# Nanobody variants against a C-deglycosylation enzyme beta subunit

Target, the C-deglycosylation enzyme beta subunit from the Terrabacteria group (possibly one domain of it): MFDRYIVVEDTLKNVPDGVQFGARLPYYRGLGLSMIEAVDVTLDGQSVPPEDVSVTLSGQTYRVPDMEHEPDAVWNFGEVGTVTVRRPAGLPPGEHEVSVRFRLRVSYLPMLLTGQDRKVLRVGT

Starting nanobody: QVQLQESGGGLVQPGGSLRLSCAASGSISSLYSVGWYRQPPGKQREWVATIYDKGDTKYADSVKGRFAISRDNAKNTVYLQMNDLKPEDTAVYYCNADGEYGDSWGQGTQVTVSS

Structure prediction before any mutation:
């Protein structure tokens, strides 16, 4: 059961023009980014449009809508991706609920696999 | 998937209290968490409170000290006790259950705080 490992504790922070936190892929092996159908992010109960979400993996940044066009990039098992949400005002100090849902297309399965996590994190400085 | 039904909303004066209920169609003891969210008129939905499987609770800063989330596993129901209600608490309140097979939303219950 990998879902409770998706949102990485103590990683929520404000950055210029946005908010960041760490996430892990909820799958037992690495997946190519093209197999990730969705990375749905919610902050404090508000869904973030996919075009405002990007992921940095091994120094490379991918917008969520562009991930399906990445035939060679991989999100490795246990690799912490840096999720960046475009949000000009950031988050106010205090605790915030972060929710992430992956929908994964594994080529030999007839259905999408879903993994999700939600945790309350304090904004670091 | 668990089905959820909110109840207990209504019209109340400022300073009043209401208790919302979120009744589940199945056992809530196996759920990771149950949360309350609200959508004020003309605004986006916002998080209010969450109770986790170990019984620990978390609250948005705007409701701390006024709202209390609790659960009754025997009745498969989660409650939101809302005290010292303010006009700003006016919203449709939704519960969401996060379980092994994904999350479920209720249909919502209206809370209106008006003098």

The site lay on target strands carrying E95, E97 and Q116 to V120, beside the D44 to Q46 loop. The binder's framework residues Y37 and W47 rested against that loop and target E97, while its CDR loops reached across the strands. Numbering is sequential along each chain and follows no antibody scheme.

All structures and outcomes were computed rather than measured, each effect being judged from a predicted interface. Every change was in the binder, and each variant was compared with the parent sequence, the best design at that point.

## CDR3 and the target's arginines

D103→A removed a CDR3 acid that formed a salt bridge with target R101. With this change, predicted binding came out far weaker than for the parent sequence. No reliable pose emerged. Alanine cannot pair with arginine, so a negative charge here probably helped anchor the loop.

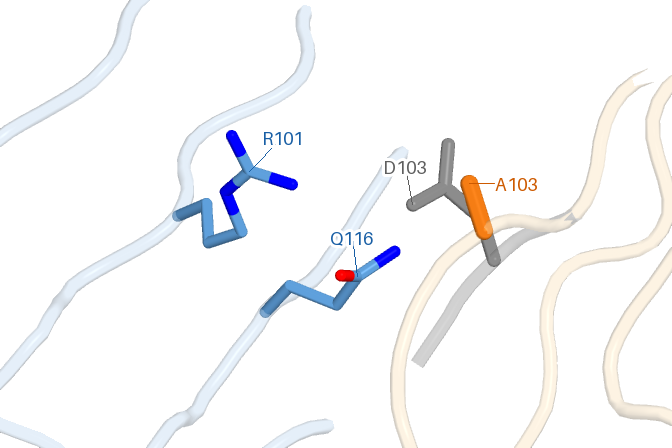
D103→A overlaid on the parent's pose near target R101 and Q116, with the old side chain gray, the new one orange and target residues blue. In every panel, a dashed line is a polar contact in that particular model; the discussion ignores those that don't recur across predictions.

Y32→L + G35→D + Y52→N altered CDR1 and CDR2 residues that only grazed target R118 and its surroundings. For this variant, binding was expected to be far weaker than the parent's. The binder could not be placed confidently. Lost aromatic surface or an acid crowded into a glycine's space might have been responsible.

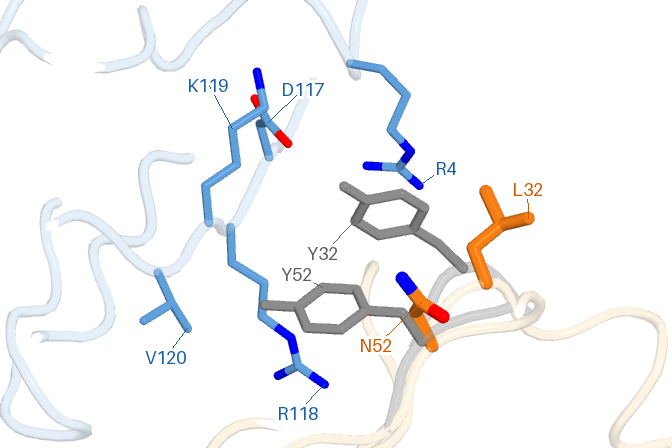
Y32→L and Y52→N overlaid on the parent's pose, with target R4 and D117 to V120.

T50→S + G102→N + D103→E changed a hydrogen-bond partner of target E97, a glycine brushing target Q116, and the acid paired with target R101. When modeled, the combination appeared to enhance binding, and it became the parent sequence.

S50 kept the hydrogen bond, N102 remained marginal, and E103 paired with target R118 instead. Binder Y32 gained a hydrogen bond to the R118 backbone, while binder S33 and the N96 backbone lost theirs to that arginine. The longer acid may have reached R118 more comfortably, though this variant isolated none of the changes.

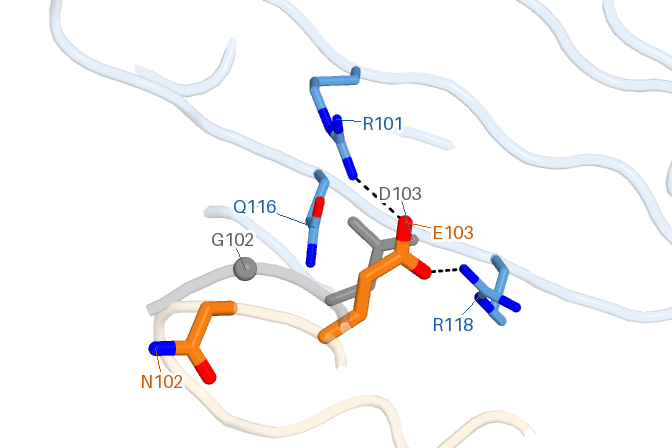
D103→E and G102→N with target R101, Q116 and R118.

## The loops around target R118

In the new parent, binder S33 skimmed target R118, binder N96 hydrogen-bonded to it, and the G99 backbone bonded to target R4. Edited by S33→N + N96→S + G99→F, the binder was predicted to bind far less strongly. N33 packed against R118 and S96 still bonded to it, but F99 merely brushed target Q116. The R4 bond and binder Y32's bond to R118 were gone, and new contacts from binder Y52 and E103 did not compensate. Glycine may have allowed a loop shape that phenylalanine could not adopt.

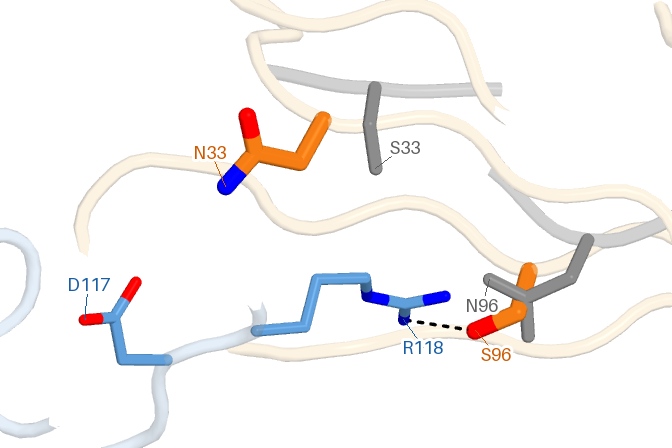
S33→N and N96→S with target D117 and R118.

D98→G + Y101→W + N102→K replaced an acid that bonded to target Q116 and R118, plus residues lightly touching target M1 and Q116. With these changes, computed binding came out far weaker than the parent's. There was no dependable pose. Removing an acid and adding a lysine plausibly made CDR3 a poor match for this arginine-rich surface.

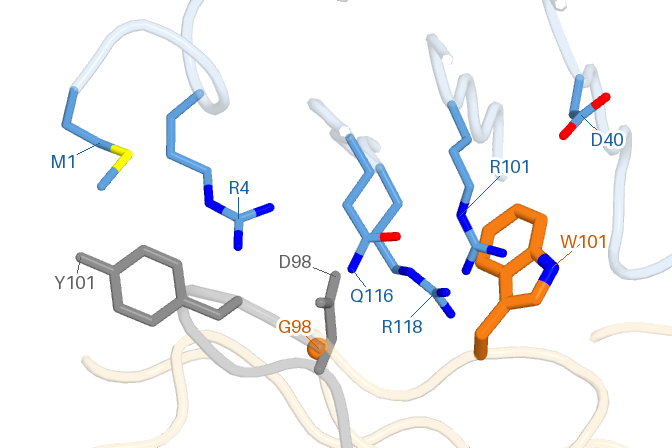
Y101→W and D98→G overlaid on the parent's pose, with target M1, R4, D40, R101, Q116 and R118.

## CDR2 near target E97

Y32→H + S50→M + N96→T changed the tyrosine lying against target R4 and bonding to the R118 backbone, along with hydrogen-bond partners of target E97 and R118. Expected binding was far below the parent's. The placement was uncertain, leaving the cause unclear, although methionine added bulk and lacked serine's hydroxyl.

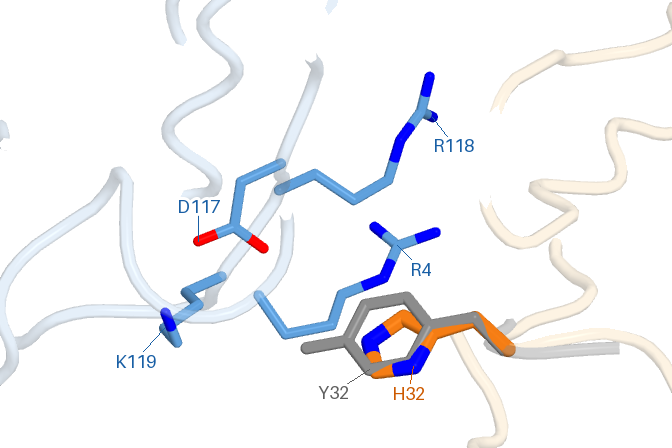
Y32→H overlaid on the parent's pose, with target R4, D117, R118 and K119.

S50→T alone restored the starting residue where serine hydrogen-bonded to target E97. In the model, this appeared to impair binding severely. T50 kept the bond, and the binder's G99 backbone gained one to target Q116, so the contacts did not explain the loss. The comparison did show that serine was preferred in this background, perhaps because threonine's extra methyl fitted poorly.

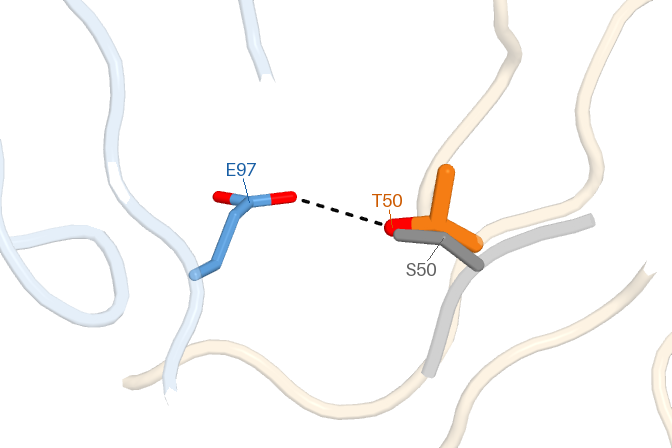
S50→T with target E97.

S33→R + S50→T + E100→D replaced residues that respectively grazed target R118, bonded to E97 and leaned on M1. So edited, the binder was predicted to bind less strongly than the parent. R33 lay against R118, bringing like charges together, T50 lost the E97 bond, and D100 had no stable contact. Binder Y32, N96 and D98 lost bonds to R118, although Y52 gained one to the target's V120 backbone. Repulsion may have disturbed the R118 network; why the loss was milder than with S50→T alone was unclear.

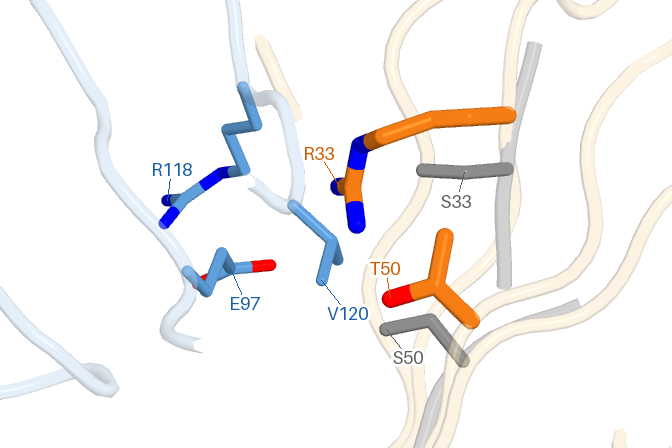
S33→R and S50→T with target E97, R118 and V120.

## CDR3 at target Q116 and R118

Y32→L + D98→N + Y101→F altered the tyrosine contacting target R4 and R118, the acid bonding to Q116 and R118, and a light contact with M1. With this set, predicted binding came out far weaker than the parent's. No trustworthy pose was found. The lost ring at 32 and lost charge at 98 were both plausible causes.

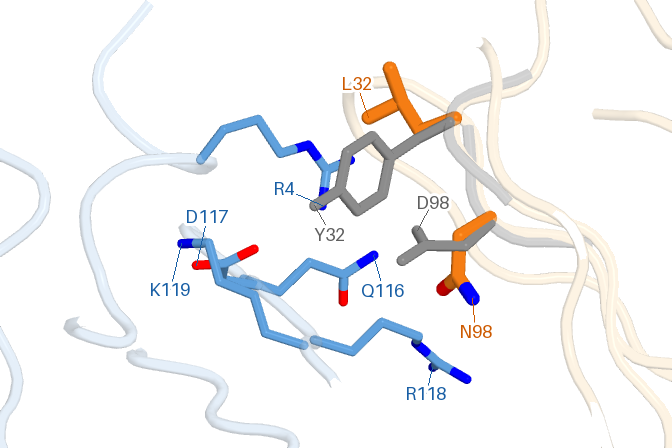
Y32→L and D98→N overlaid on the parent's pose, with target R4 and Q116 to K119.

D98→N by itself put an amide where the acid had hydrogen-bonded to target Q116 and formed a salt bridge with R118. For this variant, binding was expected to be far weaker than the parent's. The binder again lacked a convincing placement. Since asparagine is nearly the same size as aspartate, charge was probably what mattered.

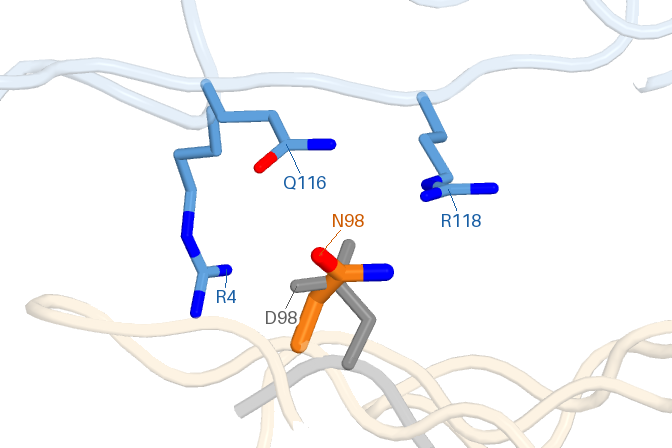
D98→N with target R4, Q116 and R118.

S50→D + D98→H + G99→Y replaced the serine bonded to target E97, that same acid, and the glycine whose backbone bonded to target R4. Modeled together, these appeared to impair binding greatly. The pose was unresolved. Besides removing the charge at 98, the changes put an acid where E97 would probably repel it.

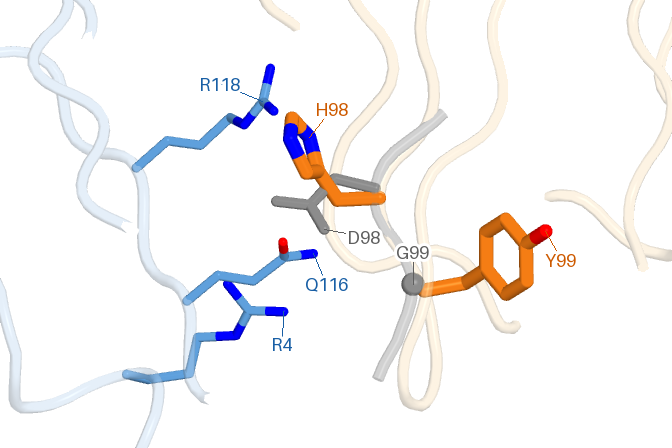
D98→H and G99→Y overlaid on the parent's pose, with target R4, Q116 and R118.

D98→E lengthened the acid engaging target Q116 and R118 by a methylene. With that edit, the binder was predicted to bind less strongly than the parent. E98 retained the R118 salt bridge and packed against both residues, but lost the Q116 hydrogen bond. Keeping the charge seemed to limit the damage, while aspartate's shorter reach probably fitted better.

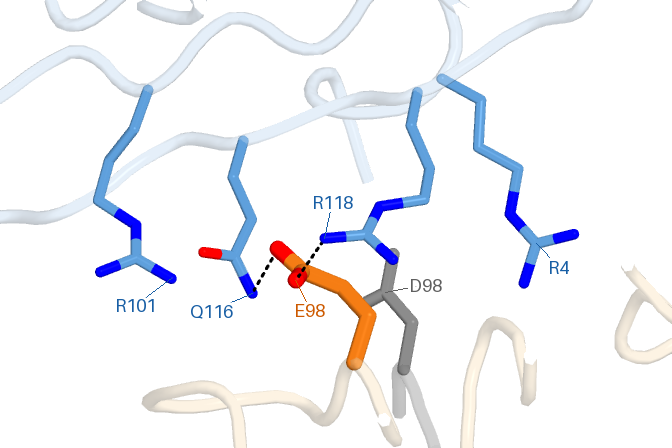
D98→E with target R4, R101, Q116 and R118.

## CDR2 along target E95 and V120

K58→H replaced a lysine that formed a salt bridge with target E95 and rested on V120. Computed binding came out stronger than the parent's, and the change was carried forward. H58 hydrogen-bonded to E95 and packed against both E95 and V120. Binder Y52 gained contact with target K119, and the binder's Y59 backbone bonded to E95. The compact ring may have let CDR2 settle closer, outweighing the lost salt bridge.

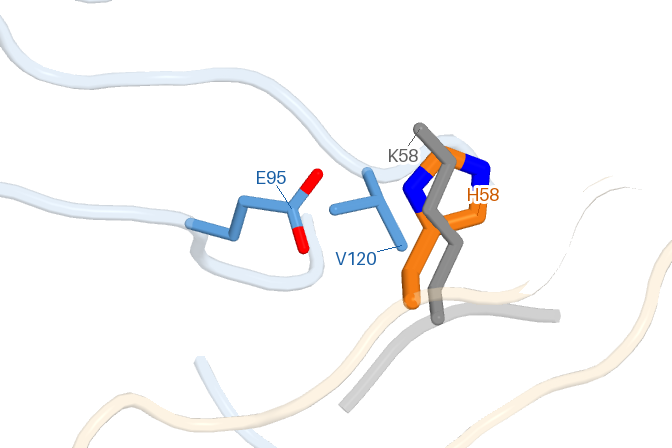
K58→H with target E95 and V120.

Y52→I + Y59→Q + E103→D changed the ring lying across target R118 to V120, the residue whose backbone bonded to E95, and an acid paired with R118. Binding was expected to fall far short of the new parent's. I52 no longer packed against V120, Q59 only brushed E95, and binder H58 and Y32 lost their holds on E95 and R4, respectively. D103 paired with both target R101 and R118, and binder S33 bonded to R118, but binder D61 sat near like-charged E95. Poorer packing probably outweighed the added polar contacts.

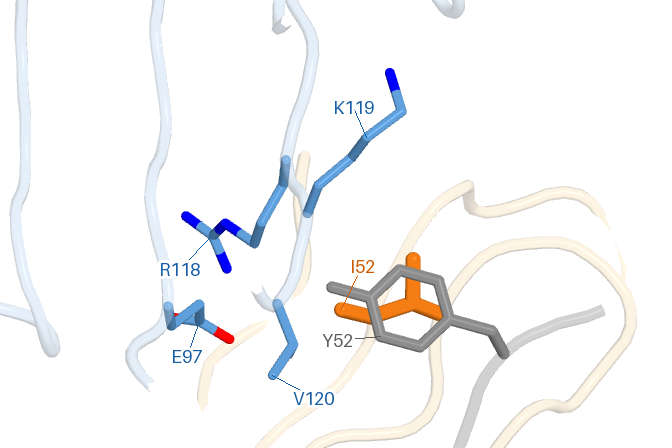
Y52→I with target E97, R118, K119 and V120.

S50→A removed the hydroxyl from a serine that by now only grazed target E97. In the model, it appeared to impair binding severely. A50 made no lasting contact, the pose shifted, and binder Y52 and Y59 lost their contacts with target K119 and E95. Serine's faint contact did not explain so large an effect; its hydroxyl may have helped position CDR2.

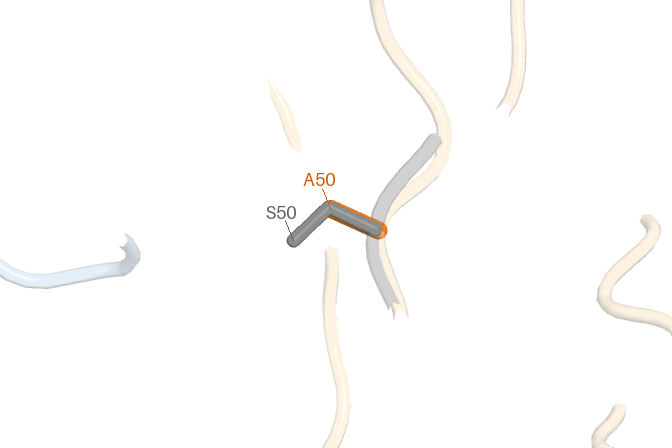
S50→A with the parent overlaid on the variant's pose and no target residue near enough to draw.

S50→A + Y52→K + H58→Y changed that serine, the ring across target R118 to V120, and the histidine on E95 and V120. So edited, the binder was predicted to bind far less strongly than the parent. It adopted a different pose, with the new residues all against target Y108. Lysine may have been unwelcome beside target R118 and K119, though S50→A alone had already been costly.

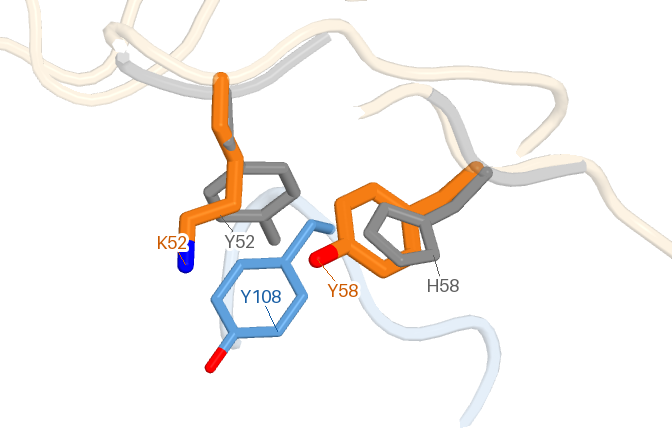
Y52→K and H58→Y with target Y108, the parent overlaid on the variant's pose.

## The whole interface

The best design carried T50→S + K58→H + G102→N + D103→E. Its interface was confidently modeled, and its predicted binding was far stronger than the starting nanobody's.

Final sequence: QVQLQESGGGLVQPGGSLRLSCAASGSISSLYSVGWYRQPPGKQREWVASIYDKGDTHYADSVKGRFAISRDNAKNTVYLQMNDLKPEDTAVYYCNADGEYNESWGQGTQVTVSS

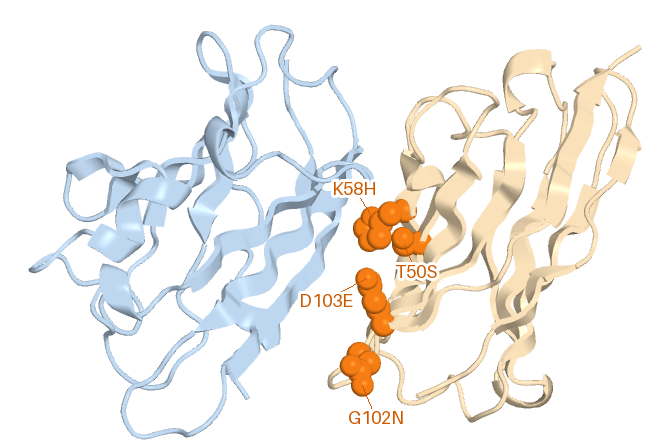
The final complex, with the target pale blue, the binder pale orange and side chains differing from the start as orange spheres.

The predictions favored an acidic CDR3 around target R118. Aspartate at binder position 98, which in the final model also paired with target R4, did better than glutamate and far better than asparagine. An acid was also favored at 103, although E103 and N102 were never tested individually. In CDR2, the preferences were a small hydroxyl-bearing serine at 50 and a histidine at 58 against target E95 and V120.

Binder aromatics Y32 and Y52 covered the strand around target R118, and the G99 backbone bonded to target R4, but their importance was inferred only from contacts and combined changes. Framework Y37 and W47, never varied, held target E97 and the neighboring loop. The predictions argued against neutralizing 98 or 103, replacing S50 even conservatively and, more tentatively, adding positive charge near target R118.